Designing a minibinder against the bacterial UPF0303 protein FAES_1680

Target sequence: MNSSIDRDLAQIAHQEAQLQFDTFDADTAWQLGTLLKEAVAARHKAVSIEIRLVGQPLFFYAMPGTTPDNDDWIRRKRNVVERFHRSSYAMGLELARKQTSLDDKWGLPVRDYAPHGGSFPIWLRGTFVGTITISGLPQREDHSIVVAVLADWLNKPLAQLALTEAV

Starting binder sequence: MSKREKEFLEDFRDYFYYFLVKFLTKNGLLNGIEITDEVVKKIDAEKFLAEFEDFYPFFLKLRQE

Predicted starting complex, target first:
């Protein structure tokens, strides 16, 4: 039994349930994208950042030091969230627990789907409307930065939502 | 029970857990991770069924693709 994976999956379910929006528009995306960039810059790191409603990109910023490969990772992480309406990290952890892959279980090719942390669903009053995605750090860190920025924006106590340290 | 039926039930259990956590949180019934008997007794059955009617077709669609 993978108890640390089970704890993380339960915590991520809690994150996804708590981090819901009452409003979300292009100004929200601008401000959140800016906060994500600042949070990553404060760590002396770099990511590409995308905030996208289904069918409508609202924000994209490639921090200096990122490459077009990061853009491809963003697309593949986003595709997981759009398909499953769960964060890409939750999907990756579930697959690891089940010792399978999206290709083996769901017939989804790796070239288009990356079940790796960093993409998070935007829930607007219970409706899935889009994704917030970053790429450039280890997957647990990518996921956790998004959660931290969202928790602060939504006035949710990060201590109750954050994943415990690995290992 | 067939392999296909077992996989369906496992997938349902996983996705239902996500639905349940979201439902309970949205309705102010869950503050921690633990789902207790007291929490379950507070569920408004009519509201639960209405939201379940959205969840279940989404779950079925996932498995068909």
């Amino acid at each position: 039994m993978n108890s640390s994976i089970d704890r993380d999956l339960a915590q991520i379910a809690h994150q996804e349930a708590q981090l819901q929006f009452d409003t979300f528009d292009a100004d929200t995306a601008w401000q959140l994208g800016t906060l994500l960039k600042e949070a990553v810059a404060a760590r002396h790191k770099a990511v590409s950042i995308e905030i996208r409603l289904v069918g409508q990109p609202l924000f994209f910023y490639a921090m200096p030091g990122t490459t077009p490969d990061n853009d491809d990772w963003i697309r593949r992480k986003r595709n997981v969230v759009e398909r499953f309406h769960r964060s890409s990290y939750a999907m990756g952890l579930e697959l690891a627990r089940k010792q399978t892959s999206l290709d083996d279980k769901w017939g989804l090719p790796v070239r288009d789907y990356a079940p790796h942390g960093g993409s998070f669903p935007i829930w607007l009053r219970g409706t899935f409307v889009g994704t917030i995605t970053i790429s450039g750090l280890p997957q647990r860190e990518d996921h956790s930065i998004v959660v931290a920025v969202l928790a602060d924006w939504l006035n949710k106590p990060l201590a109750q939502l954050a994943l415990t340290e690995a290992v | 029970m067939s392999k296909r039926e077992k996989e369906f039930l496992e997938d349902f259990r996983d996705y239902f857990y996500y639905f349940l956590v979201k439902f309970l949180t949205k309705n102010g019934l869950l503050n921690g991770i633990e789902i207790t008997d007291e929490v379950v007794k507070k569920i408004d059955a009519e509201k639960f069924l209405a939201e379940f009617e959205d969840f279940y077709p989404f779950f079925l669609k996932l498995r068909q693709e």

Every structure and every verdict on binding here comes from computation, not measurement.

1. Problem: The binder changes I to L at position 33, a loop residue that grazes target A10 and Q11. Is this candidate worth pursuing for binding? Solution: Not for binding, which is predicted to be about the same. Leucine rests against target H14, but the starting binder remains the parent sequence.

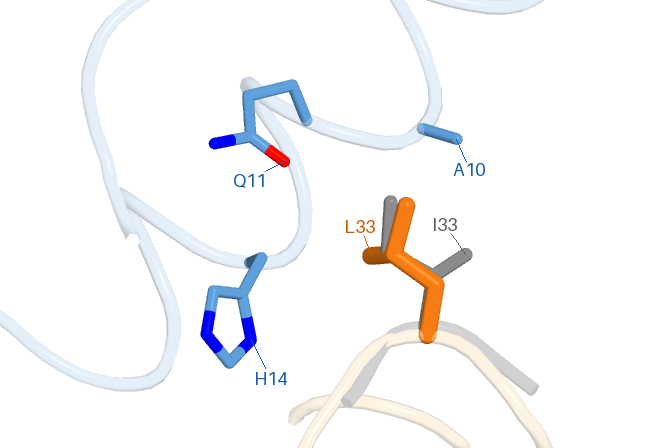
I to L at position 33 near target A10, Q11 and H14, with the old side chain gray, the new one orange and target residues blue. Throughout, dashed lines are the polar contacts of just the one model drawn; only those that persist from model to model count as bonds in the text.

2. Problem: The mutations are Y to F at position 18, N to D at 31 and R to E at 63. Binder Y18 packs and hydrogen-bonds with target R86, position 31 has no steady partner, and binder R63 lies against target W106. How is recognition of the target affected? Solution: Predicted recognition suffers greatly, and the parent sequence stays. No reliable pose emerges. Losing the tyrosine hydroxyl or adding negative charge could be responsible.

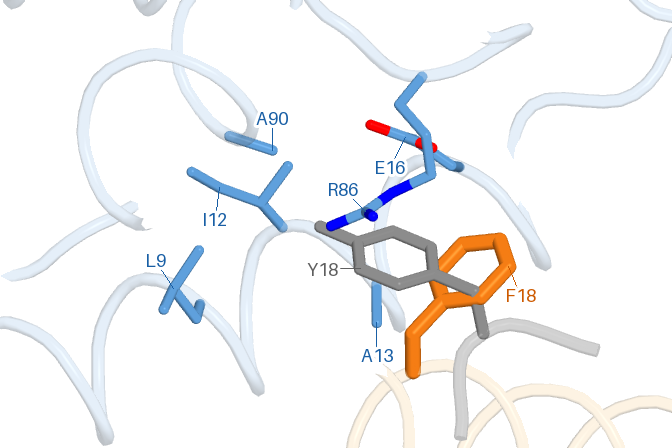
Y to F at position 18, with target residues including A13 and R86.

3. Problem: In helix 3, binder L62 sits against target F84 and W106 and makes a backbone hydrogen bond with target R83. What does L to Y at position 62 do to the interaction? Solution: It loosens the predicted interaction, so leucine stays. The binder cannot be placed with confidence, perhaps because a larger, polar-tipped ring fits poorly beside those aromatic residues.

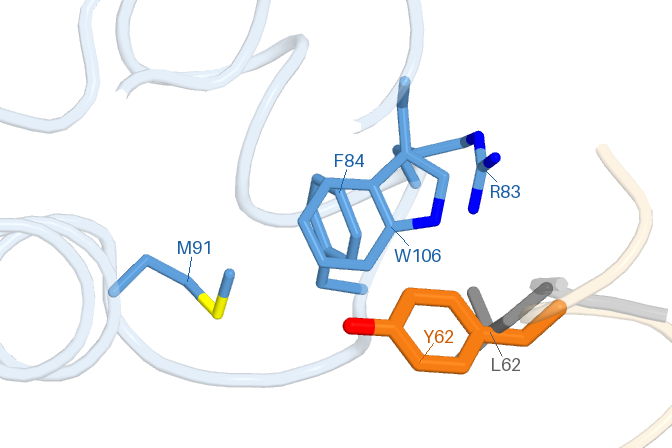
L to Y at position 62, with target R83, F84, M91 and W106.

4. Problem: Binder K26, in helix 1, has no lasting contact with the target. Is K to R at position 26 worth pursuing? Solution: Yes, it is predicted to bind better and becomes the parent sequence. Arginine lies against target loop residues Q20, R125 and G126, probably helped by its broad, flat guanidinium group. The gain comes although binder D14 and V21 stop packing against target E94 and A13, respectively, and binder E65 loses its salt bridge to target R83.

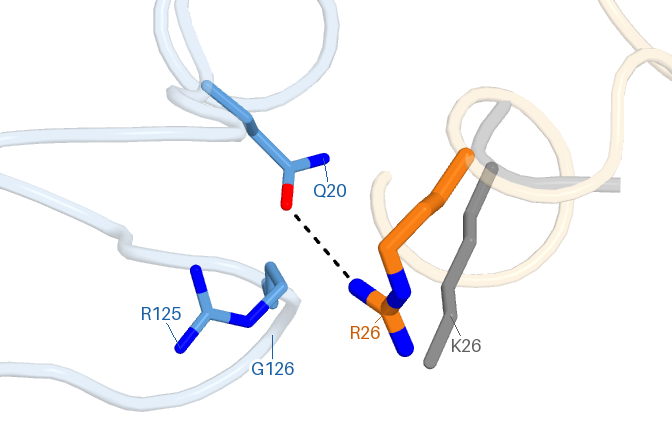
K to R at position 26, with target Q20, R125 and G126.

5. Problem: In this parent sequence, binder I33 rests on target H14. How does I to L at position 33 affect recognition now? Solution: Predicted recognition looks essentially the same, and isoleucine stays. Leucine touches target A10 as well as H14, but these similar hydrophobic side chains seem to serve equally well.

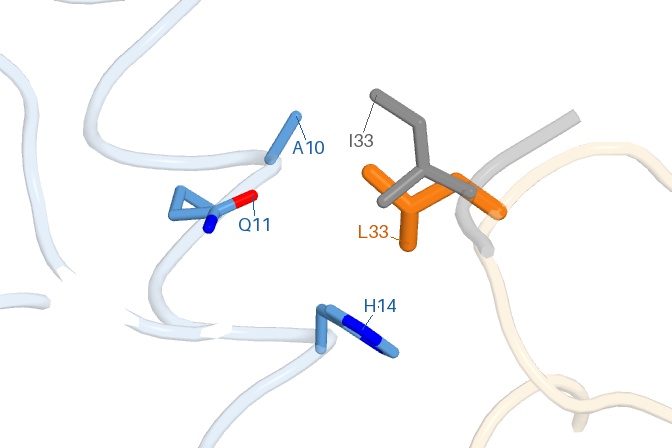
I to L at position 33, with target A10, Q11 and H14.

6. Problem: This candidate changes D to M at position 11, D to E at 14 and Q to D at 64. Binder D11 forms salt bridges with target K98 and K105, and binder D14 with target R97 and K98, near the like-charged E94. Binder Q64 skims target R83 and W106. What happens to the interaction? Solution: It is predicted to loosen, and the candidate is dropped. Positions 11 and 64 have no steady contact, position 14 bridges only to target K98, and binder L62 leaves target W106. Poorer charge pairing is a plausible cause, though no mutation is isolated.

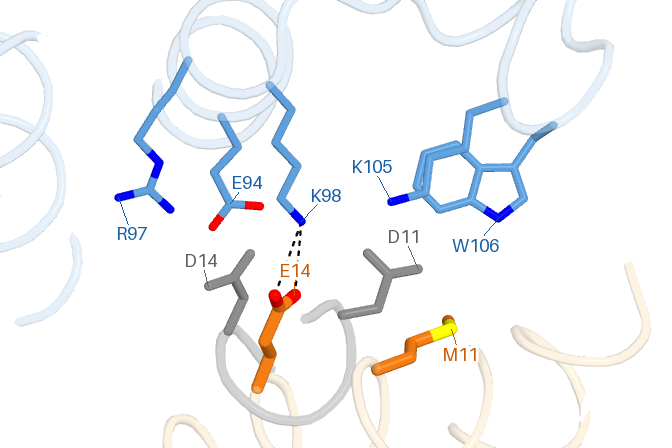
D to E at position 14 and D to M at 11, with target residues including R97, K98 and K105.

7. Problem: The mutations are D to E at position 14, Y to R at 17 and F to W at 58. Binder D14 pairs with target R97 and K98, binder Y17 brushes target A10 and A13, and binder F58 lies against target F84 and H85. Is the candidate worth pursuing? Solution: No, it is predicted to bind far worse and is set aside. With no dependable pose, crowding by the larger tryptophan is only one possible explanation.

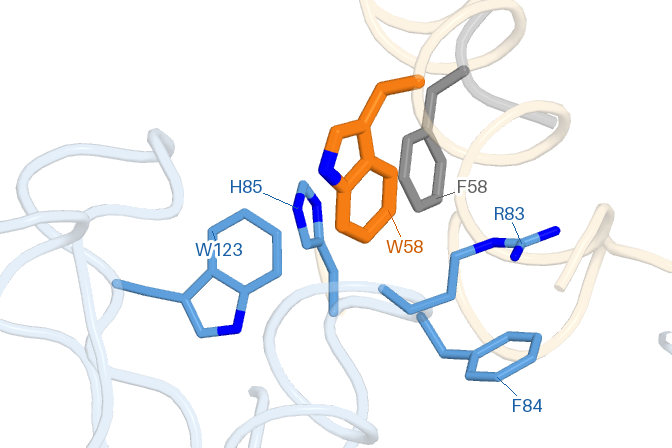
F to W at position 58, overlaid on the parent sequence's pose, with target R83, F84, H85 and W123.

8. Problem: Binder R26 lies against target Q20, R125 and G126. How does R to T at position 26 affect recognition? Solution: Predicted recognition suffers, so arginine stays. Threonine hydrogen-bonds to target Q20 but appears too short to pack against R125 and G126.

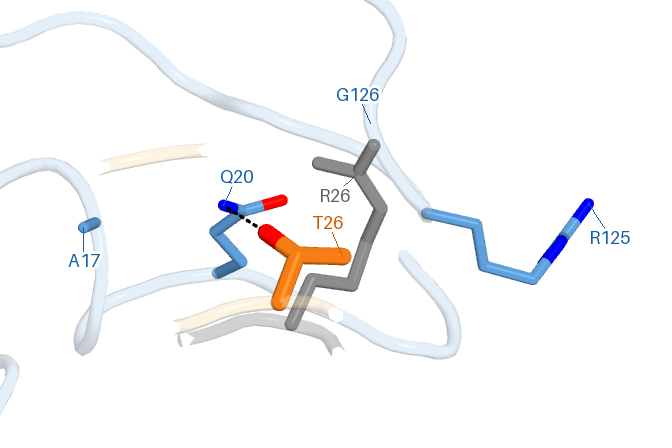
R to T at position 26, with target A17, Q20, R125 and G126.

9. Problem: This candidate changes Y to M at position 15, K to H at 22 and D to K at 54. Binder Y15 touches target R86, binder K22 touches target A17 and W123, and position 54 has no regular partner. What does this do to the interaction? Solution: It tightens the predicted interaction, and all three mutations enter the parent sequence. Histidine keeps target A17 and W123, adds E16 and hydrogen-bonds to Q20, while binder L62 gains packing against target R83. Positions 15 and 54 make no steady contact, which points to histidine without proving its role.

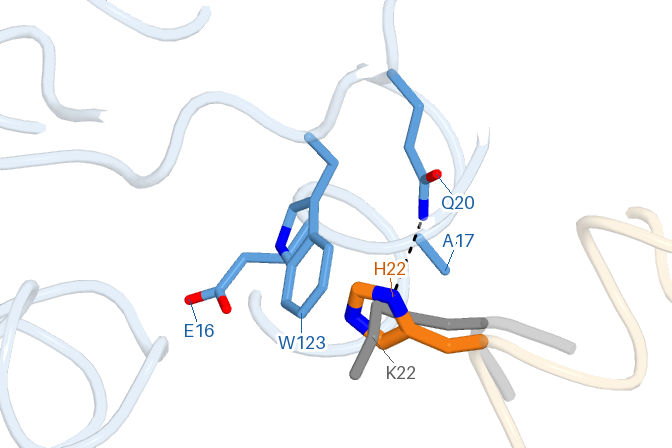
K to H at position 22, with target E16, A17, Q20 and W123.

10. Problem: The mutations are H to K at position 22, N to E at 31 and R to K at 63. Binder H22 contacts target E16, A17, Q20 and W123, binder N31 grazes target H14 and Q18, and binder R63 rests on target W106. Is the candidate worth pursuing? Solution: No, predicted binding is far worse, and the parent sequence stands. There is no trustworthy pose. Losing the histidine contacts may matter, but so may the other mutations.

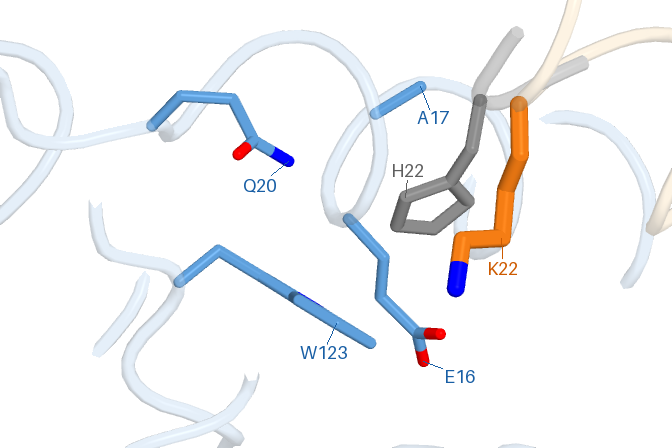
H to K at position 22, with target E16, A17, Q20 and W123.

11. Problem: In helix 1, binder V21 only just reaches target A13 and A17. How does V to L at position 21 affect recognition? Solution: Predicted recognition is essentially unchanged, so valine stays. Leucine settles against target A13, binder H22 gains a backbone hydrogen bond with target Q20, and binder R26 gains packing against target R125. Binder D14 loses its salt bridge to target R97, possibly offsetting these gains.

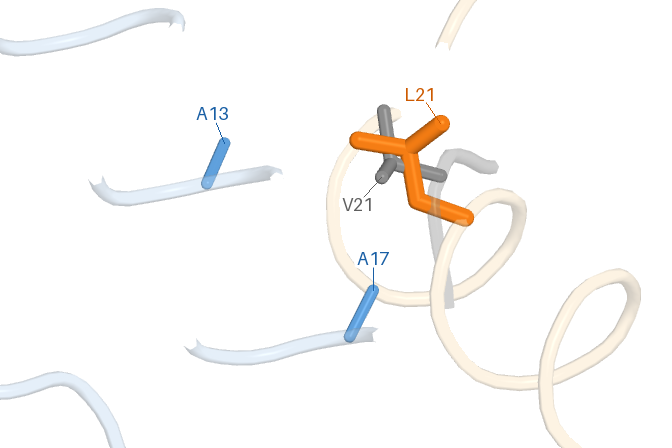
V to L at position 21, with target A13 and A17.

12. Problem: This candidate changes Y to I at position 17, T to Y at 25 and E to Q at 65. Binder Y17 skims target A10 and A13, binder T25 sits against target A17 and Q18, and binder E65 forms a salt bridge with target R83. What happens to the interaction? Solution: It is predicted to loosen sharply, and nothing is kept. The pose is uncertain. Tyrosine may be too bulky where threonine meets the target helix, though its effect is not isolated.

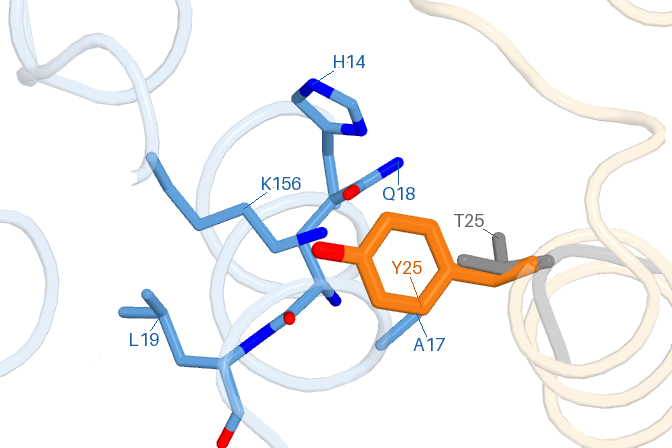
T to Y at position 25, overlaid on the parent sequence's pose, with target residues including H14, A17 and Q18.

13. Problem: The mutations are V to S at position 21, N to E at 31 and I to L at 33. Binder V21 brushes target A13 and A17, binder N31 brushes target H14 and Q18, and binder I33 lies against target Q11 and H14. Is the candidate worth pursuing? Solution: No, it is predicted to bind far worse and is dropped. No convincing pose emerges. Leucine at 33 is neutral by itself in earlier candidates, so suspicion falls on the polar serine, the charged glutamate or both.

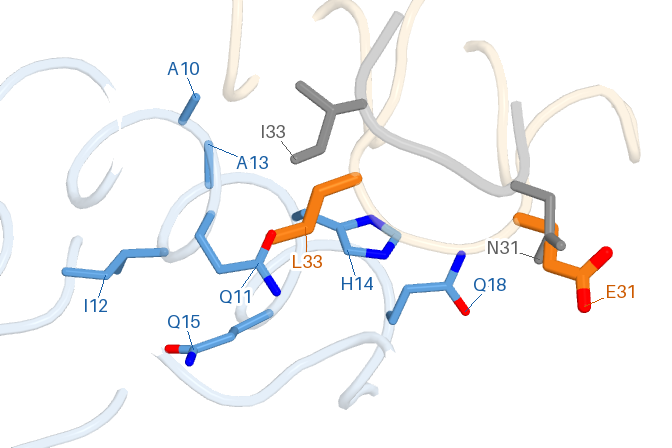
N to E at position 31 and I to L at 33, overlaid on the parent sequence's pose, with target residues including Q11, H14 and Q18.

14. Problem: This candidate changes V to L at position 21, H to M at 22 and E to R at 65. Binder V21 grazes target A13 and A17, binder H22 contacts target E16, A17, Q20 and W123, and binder E65 pairs with target R83. How is recognition affected? Solution: Predicted recognition improves, and this becomes the parent sequence. Methionine packs against target E16, A17, Q20 and W123, with a backbone hydrogen bond to Q20, while leucine makes only glancing contact. Binder R65 sits near the like-charged target R83, and binder D14 loses its bridge to target R97. Methionine's flexible, nonpolar side chain may outweigh these costs, but it is not tested alone.

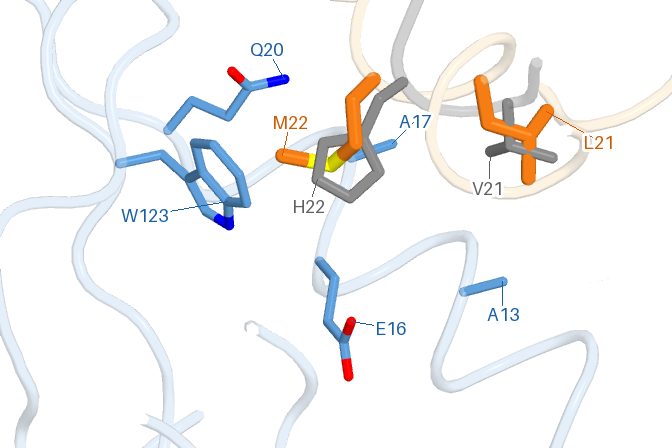
H to M at position 22 and V to L at 21, with target A13, E16, A17, Q20 and W123.

15. Problem: The mutations are M to Y at position 15, Y to D at 18 and L to W at 62. Binder M15 now touches target W106, binder Y18 rests on target R86, and binder L62 meets target R83, F84 and W106. What does this do to the interaction? Solution: It loosens the predicted interaction, so the parent sequence stays. Tyrosine touches target R86 and hydrogen-bonds to E94, the new aspartate forms a salt bridge with target R86, and binder D14 regains target R97. Tryptophan keeps target F84 and W106 but not R83. The added polar contacts may not repay the packing lost at positions 18 and 62.

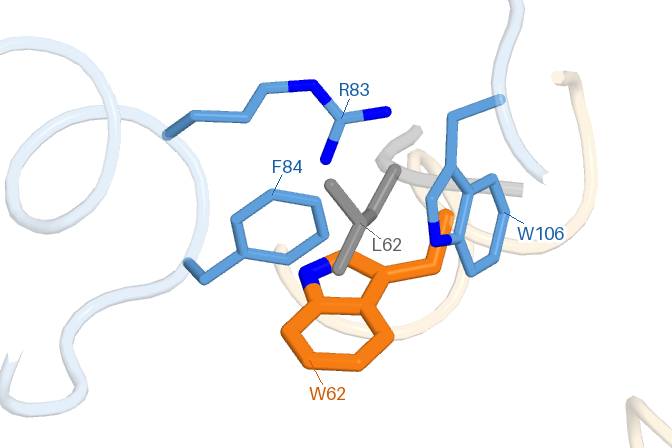
L to W at position 62, with target R83, F84 and W106.

16. Problem: This candidate changes R to G at position 26, R to H at 63 and R to G at 65. Binder R26 hydrogen-bonds to target Q20 and lies against R125 and G126. Binder R63 rests on target W106 near K105, and binder R65 is near target R83. Is the candidate worth pursuing? Solution: No, predicted binding is far worse, and it is discarded. Binder G26 scarcely reaches target Q20 and R125, histidine keeps target W106, and position 65 has no steady partner. Binder D14 loses its bridge to target K98, and binder N31 its backbone hydrogen bond with target Q18. Losing the arginine at 26 probably contributes, as candidate 8 suggests.

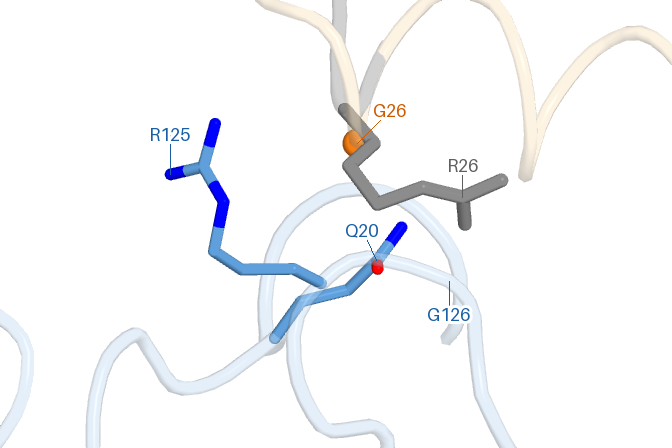
R to G at position 26, with target Q20, R125 and G126.

17. Problem: Binder M22 nestles among target E16, A17, Q20 and W123. How does M to K at position 22 affect recognition? Solution: Predicted recognition suffers greatly, so methionine stays. No reliable pose is found. A charged tip may be costly beside target A17 and W123, although early parent sequences accommodate lysine here, so the penalty seems to depend on the rest of the binder.

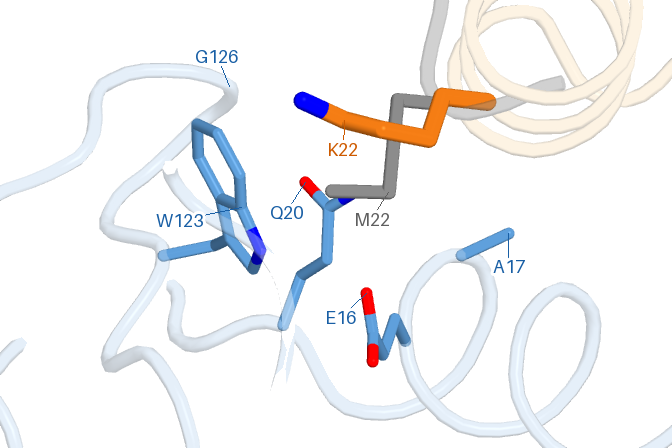
M to K at position 22, with target E16, A17, Q20, W123 and G126.

The best design overall is candidate 14, which is predicted to bind far better than the start and has a confidently modelled interface. It differs from the starting binder by carrying M15, L21, M22, R26, K54 and R65.

Final binder sequence: MSKREKEFLEDFRDMFYYFLLMFLTRNGLLNGIEITDEVVKKIDAEKFLAEFEKFYPFFLKLRQR

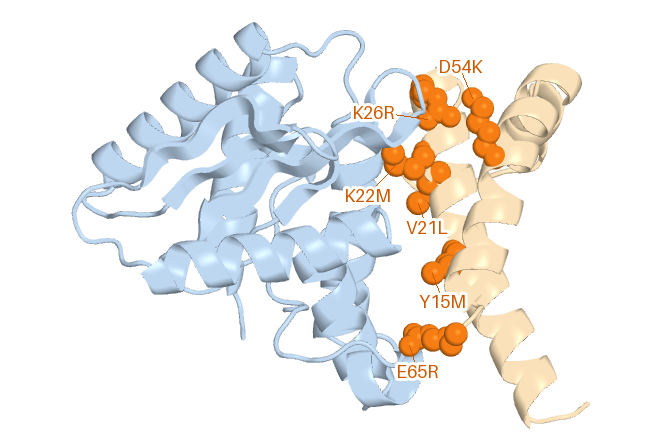
The whole final complex, with the target pale blue, the binder pale orange and side chains that differ from the start as orange spheres.

Against this target, the predictions most clearly favor a flexible, nonpolar methionine at binder position 22 beside target A17 and W123, a long arginine at 26 reaching target Q20, R125 and G126, and an aliphatic leucine at 62 against target F84 and W106. Single mutations support each choice.

On the weaker evidence of contacts and combined mutations, they favor aspartates at 11 and 14 facing the target's basic patch around K98 and K105, tyrosine at 18 on target R86, and a compact threonine at 25 against target A17 and Q18. The same holds for asparagine at 31 hydrogen-bonding with target H14 and Q18, phenylalanine at 58 on target F84 and H85, and arginine at 63 on target W106.

Leucine at binder position 21 or 33 makes little predicted difference alone. The predictions argue against lysine at 22, short side chains at 26 and large aromatic rings at 62, and suggest caution with acidic residues at 31 or with trading close packing for extra salt bridges.